The target is a SiaC family regulatory phosphoprotein domain-containing protein from a Crocinitomicaceae bacterium.

Target sequence: MNEFSEPKIEKNETNGVISITGISMMEDAMDFYKPLKDWADDYLKSNNNLVIDFELNYFNSSSAKQFIQLISKLEEDEYEGKVIWKYPNDHIIMYDRGKELEAILDVPFEFVGT

Starting antibody Fv, each chain numbered sequentially: VH: QVQLQESGPGLVKPSETLSLTCTVSGFSVSKYRLHWVRQAPGKGLEWLGVILRTGTTTYNTPFTSRLTISVDTSKNQFSLKLSSVTAADTAVYYCARLSNSDKTHWGQGTLVTVSS VL: EIVLTQSPDFQSVTPKEKVTITCRASQSVISGLHWYQQKPDQSPKLLIKHADELISGIPSRFSGSGSGTDFTLTINSLEAEDAATYYCQQAYKPPYTFGQGTKLEIK

The predicted pose of the binder on its target:
């Protein structure tokens, strides 16, 4: 049986935090993430402190591209937030994948074992 | 406004150390990844190395034994030292902030000639 | 190390034509690839970051596409001022290598 999973998305406009939790395995990741990317664009018009908090057990390559597009919105001179990358302590592959994104993106990352 | 400016000797003798300083204004050297790139006359761009916000450095493979990048936060400067130079090290040297914003910032470049 | 191979090395083009420059990476860089323009005696100028994100102030005739190993820079209607050398750079994994360059000249 093929299983399709969408992550849980939470947006805290008051504190400027996006939370992405679970498994991201949609085939059409662009359609799923577009509302979040639009929300981030709107938030960043007046703010520079957006935090993006990932706690994923798995994500596919189409999701990775969406994450790069989302996080790249934070590559601004005046940016004052960070990406939080939470990974299961027994899942070193997820840590390594977060390090790959950190290498691509010039945004502060904080790695948190869980 | 952001500026980066390379300075140092334009002529270096073979076997000596090439030393350049990048003076930065408009941002703190401690907040960004900072790169050195060079270009031999008539040739393509060659990435040399980067220093991260933490002070950690990474160098391109051919240069790991000869290259040192360092930062001086009190002067808002970062520098390059390349030891044991040969004529193959003749190039325009650029300092740059490459990927921490939607706008890159490069110095104007400085030609360093390695010759007797 | 990740090797970037551009094609073509050189192209002589007529104004108003569409120009396509390719960059192939020796291994996947996801979308960690940038495009630069360099005119004689000038510093490189970033055109496109992360494969397809046009930099503010760059004319909309420039666009980028691709992911993984195959990337394309397109100039949709060439202007005389676009005569320059173009470089791709991967930002996926150090060393952050450049392609060998593609020189465009006006016919």
């Amino acid at each position: 049986m093929n299983e399709f999973s969408e992550p849980k998305i939470e947006k805290n406009e008051t504190n400027g935090v996006i939370s992405i939790t679970g498994i991201s395995m949609m085939e059409d990741a662009m359609d799923f993430y577009k509302p979040l990317k639009d929300w981030a664009d709107d938030y960043l018009k007046s703010n520079n402190n957006l935090v993006i908090d990932f706690e994923l057990n798995y994500f596919n390559s189409s999701s990775a591209k969406q994450f790069i597009q989302l996080i790249s919105k934070l590559e601004e001179d005046e940016y004052e937030g960070k990406v939080i990358w939470k990974y299961p302590n027994d899942h070193i592959i997820m840590y390594d994948r977060g390090k790959e994104l950190e290498a691509i993106l010039d945004v502060p990352f904080e790695f948190v074992g869980t | 406004q952001v500026q980066l400016q390379e300075s140092g000797p334009g002529l270096v003798k073979p076997s000596e150390t090439l030393s350049l300083t990048c003076t930065v204004s408009g941002f703190s050297v401690s907040k960004y990844r900072l790169h050195w790139v060079r270009q031999a006359p008539g040739k393509g761009l060659e990435w040399l190395g980067v220093i991260l916000r933490t002070g950690t450095t990474t160098y391109n493979t051919p240069f790991t034994s000869r290259l040192t990048i360092s930062v001086d936060t009190s002067k808002n400067q970062f520098s390059l030292k390349l030891s044991s130079v040969t004529a193959a090290d003749t190039a325009v040297y650029y300092c740059a902030r490459l990927s921490n914003s939607d706008k890159t910032h490069w110095g104007q470049g400085t030609l360093v000639t390695v010759s007797s | 190390e990740i090797v970037l191979t551009q094609s073509p090395d050189f192209q002589s083009v007529t104004p108003k034509e569409k120009v396509t420059i390719t960059c192939r990476a020796s291994q996947s860089v996801i979308s960690g690839l940038h495009w630069y323009q360099q005119k004689p005696d000038q510093s490189p100028k970033l055109l496109i970051k992360h494969a397809d994100e046009l930099i503010s102030g760059i004319p909309s005739r420039f666009s980028g596409s691709g992911s993984g190993t195959d990337f394309t820079l397109t100039i949709n209607s060439l202007e005389a001022e676009d005569a320059a050398t173009y470089y791709c750079q991967q930002a996926y994994k150090p060393p952050y290598t450049f392609g060998q360059g593609t020189k465009l000249e006006i016919k």

All structures and binding effects here are computed, not measured.

Heavy R33 in CDR-H1 hydrogen-bonds to the backbone of target E102, A103 and L105, while heavy S101 in CDR-H3 grazes target E75, E76 and D77. How does heavy R33S + S101T affect affinity?

Predicted affinity decreases, so the starting design remains the template, the best so far. No reliable pose emerges. Serine may be too short to reach the target backbone, though either substitution could be responsible.

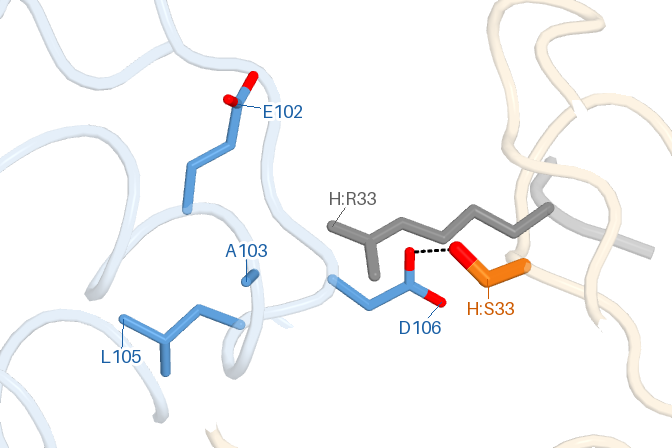
Heavy R33S near target E102, A103, L105 and D106, with the old side chain gray, the new one orange and target residues blue. In every panel, a dashed line is a polar contact in that particular model; the text counts only contacts that most of the models share.

Heavy H105 in CDR-H3 lightly contacts target D77. What is the verdict on heavy R33W + H105Y, which also replaces the backbone-binding arginine?

Unfavorable: weaker predicted binding. This candidate cannot be placed with confidence either. Tryptophan may be too bulky, but its effect is not isolated.

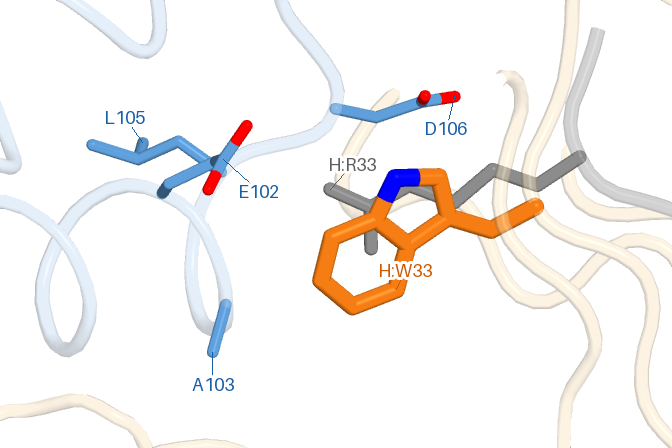
Heavy R33W near target E102, A103, L105 and D106.

Light Y96 in CDR-L3 just reaches target A103. Would heavy R33H + light Y96F bind more weakly than the template, or more strongly?

Far more strongly, by prediction, and it becomes the template. Heavy H33 hydrogen-bonds to the backbone of target E102 and L105, packs against L105 and D106, and also bonds to D106. Light F96, lacking the hydroxyl, rests on target I104. The pose shifts, bringing heavy L52 onto target A103, breaking heavy R53's salt bridge to target D106, and separating the like charges of heavy D102 and target E76. A closer fit probably helps, but neither substitution can be credited alone.

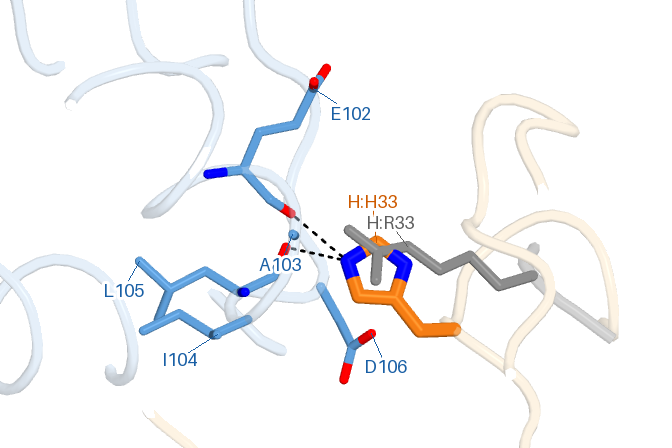
Heavy R33H beside target E102 through D106.

Heavy L52 in CDR-H2 now rests on target A103, and light A91 in CDR-L3 grazes target I104. Where does heavy L52S + light A91L land relative to the template?

Below it in predicted binding. Heavy S52 makes no lasting contact, and light L91 still only brushes target I104. Lost nonpolar packing is a plausible cause.

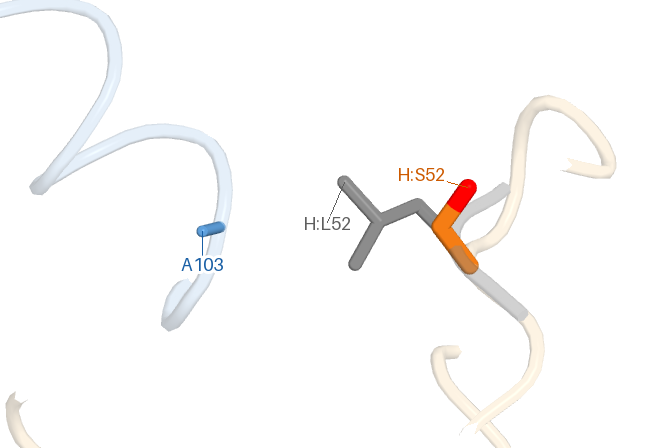
Heavy L52S near target A103.

Light P94 in CDR-L3 sits against target A103. Does light P94L strengthen the antibody's hold?

Yes, modelled binding strengthens, and the substitution is kept. Leucine touches the same alanine. Elsewhere, heavy N100 replaces light H50 in packing against target I68, and light S31 hydrogen-bonds to target K65. Exchanging rigid proline for a larger nonpolar residue may let the loops settle better.

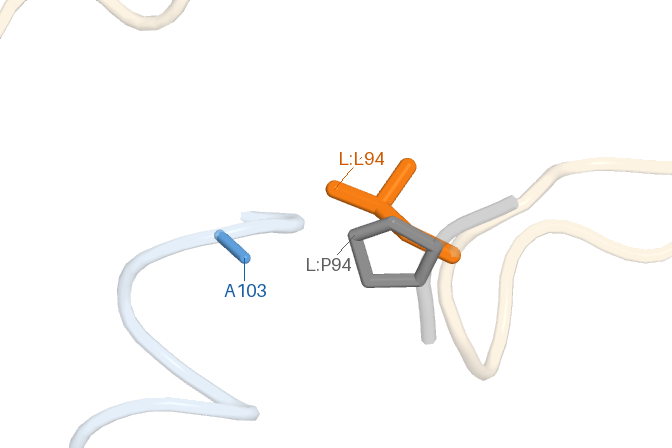
Light P94L beside target A103.

Light H50 in CDR-L2 now only skims target I68. Is it true, as a colleague thinks, that light H50I binds more poorly than the template?

No, predicted binding is comparable, and the template stays. Isoleucine merely grazes target K65, I68 and Q69, suggesting that neither side chain contributes much. A new salt bridge from light K93 to target E100 brings no evident benefit.

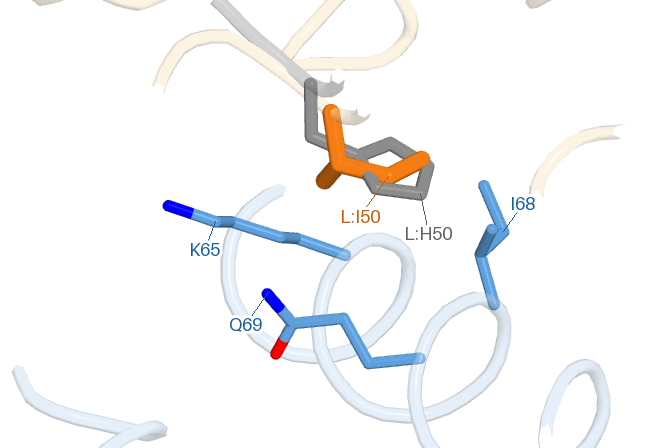
Light H50I near target K65, I68 and Q69.

Light L94 lies against target A103. What does light L94K do to affinity?

Predicted affinity falls sharply, with no dependable pose. A charged amine is probably costly beside the target's nonpolar alanine.

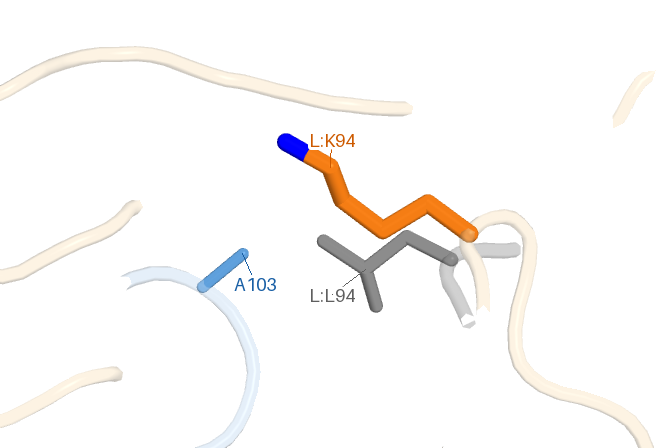
Light L94K near target A103.

Heavy R53 in CDR-H2 lies along target D106, V107 and P108. What is the binding verdict on heavy R53N?

Unfavorable: computed binding weakens. Asparagine only brushes target D106 and V107, and seems too short to cover this loop.

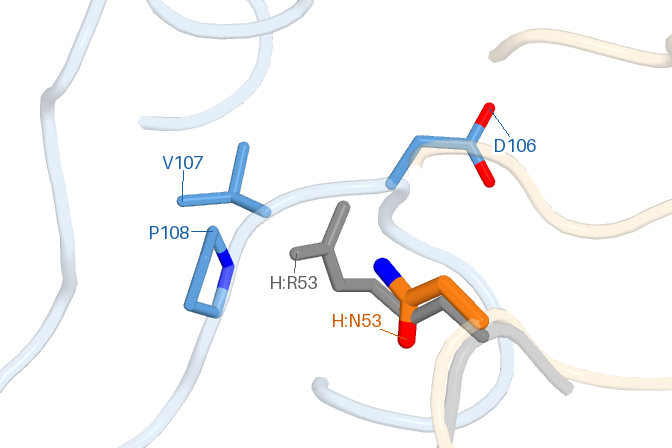
Heavy R53N near target D106, V107 and P108.

Heavy H33 bonds to target E102, L105 and D106 and packs against I104 and D106, while light Y92 in CDR-L3 grazes target I104. Would heavy H33K + light Y92L weaken binding or strengthen it?

It is predicted to weaken it greatly. Lysine keeps those hydrogen bonds and adds one to the backbone of target A103, while leucine skims target I68 and I104. However, heavy L52 and N100 lose their packing on target A103 and I68. Fit may matter more than extra hydrogen bonds, though the two substitutions are not separated.

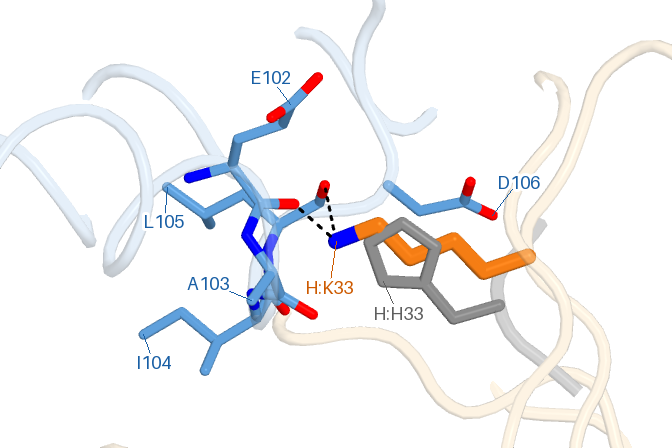
Heavy H33K beside target E102 through D106.

Heavy L52 contacts target A103. Where does heavy L52F rank against the template?

Far below it in modelled binding. Phenylalanine still meets target A103, but heavy H33 stops packing on target I104, as does heavy R53 on target D106. The larger ring may displace its neighbors.

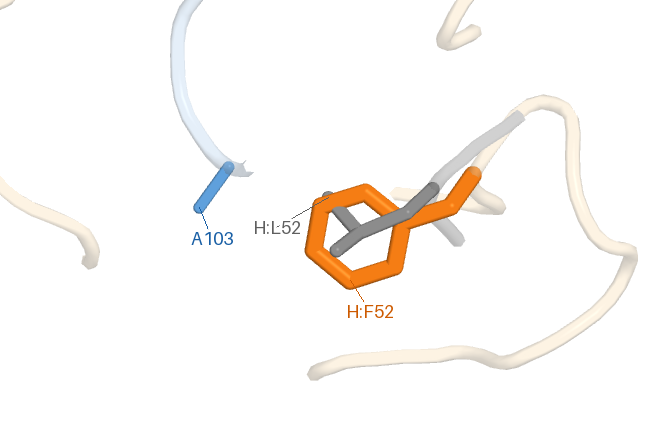
Heavy L52F beside target A103.

Light A91 grazes target I104, and light F96 packs against it. Does light A91W + F96Y tighten the hold?

No, predicted binding gets weaker. Both new rings meet target I104, and tryptophan also reaches I68, while heavy S101 loses its hydrogen bond to target E75. These contacts do not clearly explain the result; crowding or a buried hydroxyl might.

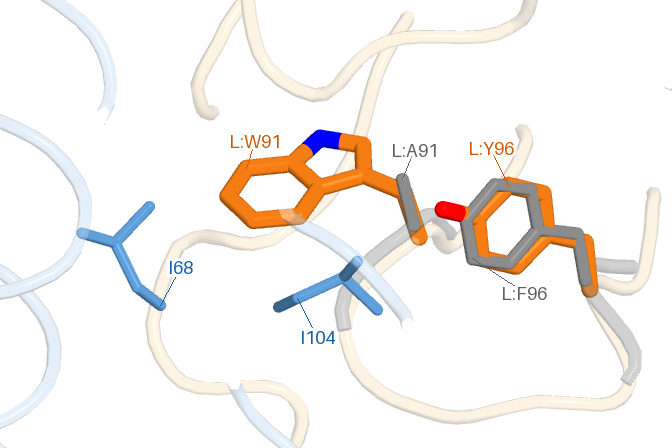
Light A91W + F96Y beside target I68 and I104.

Heavy R53K keeps the positive charge beside target D106, V107 and P108. Is a colleague right to expect poorer binding?

Yes, predicted binding is much poorer. Lysine hydrogen-bonds to the backbone of target L105 and V107 but gives up arginine's packing. As with asparagine, the missing feature may be a long side chain with a broad, flat tip.

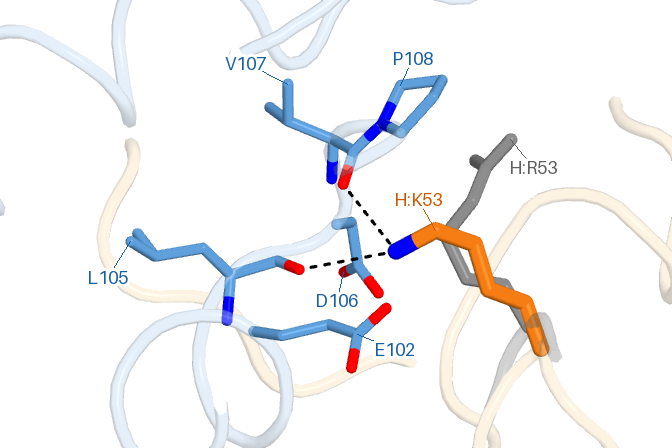
Heavy R53K near target E102 and L105 through P108.

Heavy K103 in CDR-H3 forms a salt bridge with target E76, and light F96 rests on target I104. What is the effect of heavy K103N + light F96V on affinity?

Computed affinity decreases. Asparagine trades the bridge for a hydrogen bond to the backbone of target E75, and valine has no stable contact. Either loss could outweigh the salt bridges gained elsewhere.

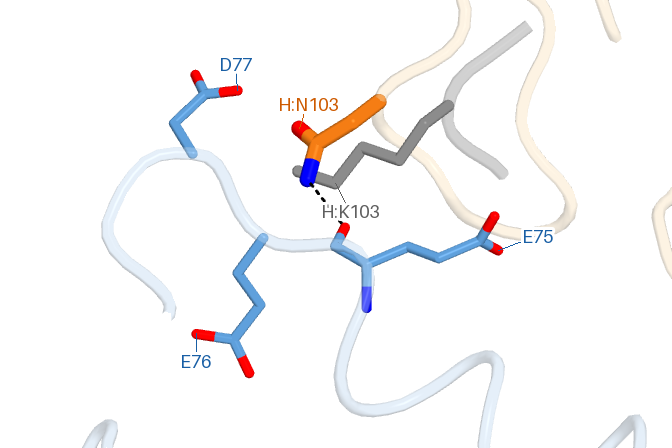
Heavy K103N near target E75, E76 and D77.

Light G32 in CDR-L1 makes no consistent contact with the target. What is the verdict on light G32I?

Favorable: stronger predicted binding, making this candidate the template. Isoleucine packs against target I68, and light Y92 joins it. The added side chain probably covers nonpolar surface that glycine leaves open.

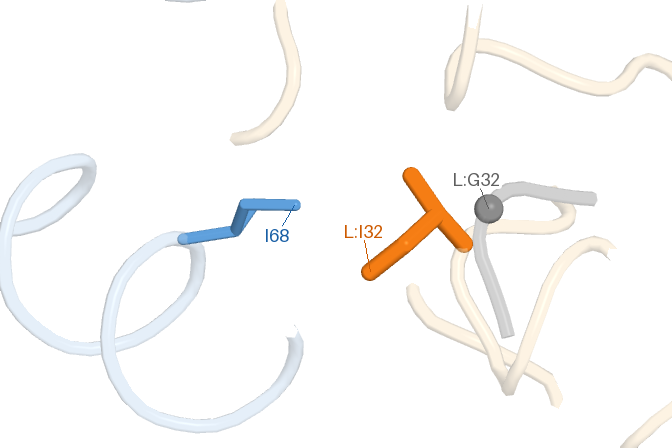
Light G32I beside target I68.

Heavy S99 in CDR-H3 hydrogen-bonds to target E75, and light I30 in CDR-L1 lies on target S61, A64 and K65. Would heavy S99K + light I30Y bind less tightly, or more?

Less tightly, by prediction. Lysine packs on target E75 and forms a salt bridge with D106. Tyrosine hydrogen-bonds to target S61 and keeps K65 but leaves A64. Heavy K31 and Y32 also lose hydrogen bonds to target D77, so the larger residues may disturb the fit.

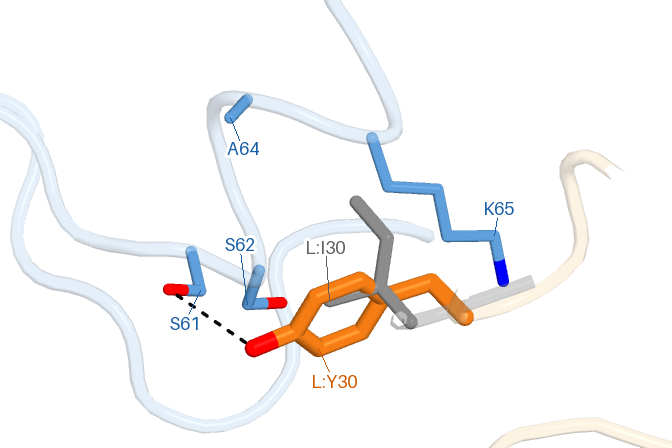
Light I30Y near target S61, S62, A64 and K65.

Heavy H33 bonds to target E102, L105 and D106, while light A91 skims target I104. Where does heavy H33T + light A91L fall relative to the template?

Far below it in predicted binding, with no reliable pose. Threonine, like serine, may fall short of the target backbone, although light L91 could contribute.

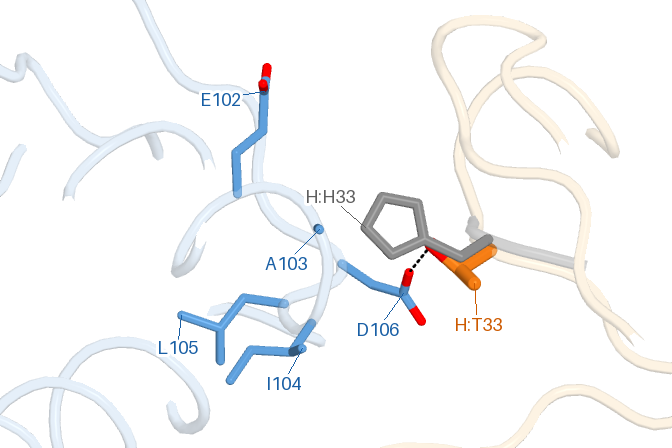
Heavy H33T near target E102 through D106.

Light L94 still rests on target A103. Does light L94Y strengthen binding?

No, modelled binding stays roughly level, and leucine is retained. Tyrosine packs on target A103 and I104 and hydrogen-bonds to the A103 backbone. Lost packing of heavy N100 on target I68 and light I30 on target S61 may offset this.

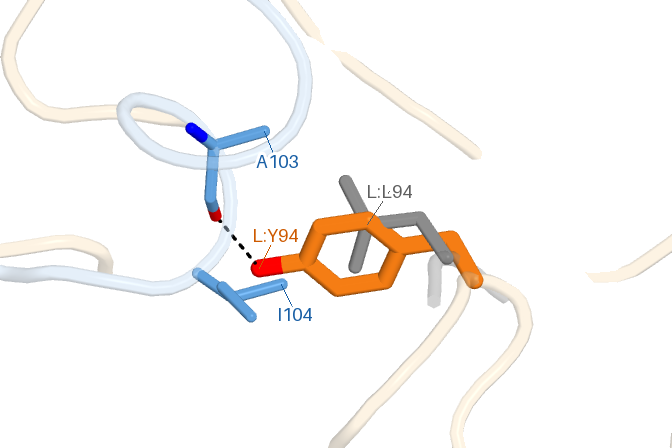
Light L94Y beside target A103 and I104.

The best design carries heavy R33H + light G32I + light P94L + light Y96F. It has a confidently modelled interface and is predicted to bind far better than the start.

Final sequence: VH: QVQLQESGPGLVKPSETLSLTCTVSGFSVSKYHLHWVRQAPGKGLEWLGVILRTGTTTYNTPFTSRLTISVDTSKNQFSLKLSSVTAADTAVYYCARLSNSDKTHWGQGTLVTVSS VL: EIVLTQSPDFQSVTPKEKVTITCRASQSVISILHWYQQKPDQSPKLLIKHADELISGIPSRFSGSGSGTDFTLTINSLEAEDAATYYCQQAYKLPFTFGQGTKLEIK

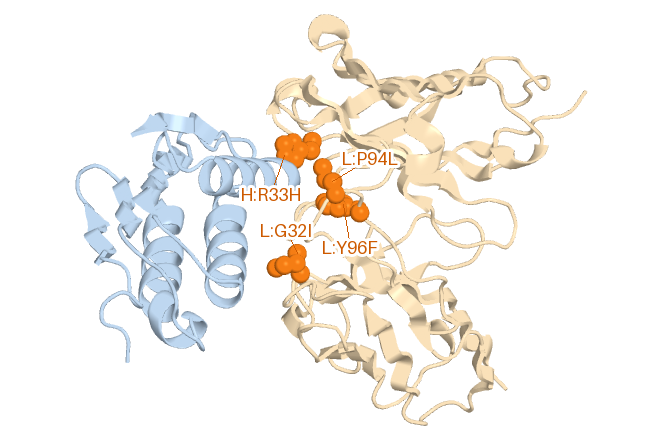
The final complex, with the target pale blue, the antibody pale orange and side chains differing from the start as orange spheres.

Along target E102 to P108, the predictions favor a close fit: histidine at heavy 33 to bond with the backbone, leucine at heavy 52, arginine at heavy 53 for packing, leucine or tyrosine at light 94, and phenylalanine at light 96. The evidence for heavy 33 and light 96 comes only from paired substitutions. On the helical surface from target S61 to I68, they favor isoleucine at light 32 and probably light 30. Heavy K31, Y32, R97, S99 and S101 supply polar partners for target E75 and D77.

The predictions disfavor lysine at light 94, lysine or asparagine at heavy 53, phenylalanine at heavy 52 and, less certainly, added bulk at light 91. Extra hydrogen bonds or salt bridges tend not to repay lost packing.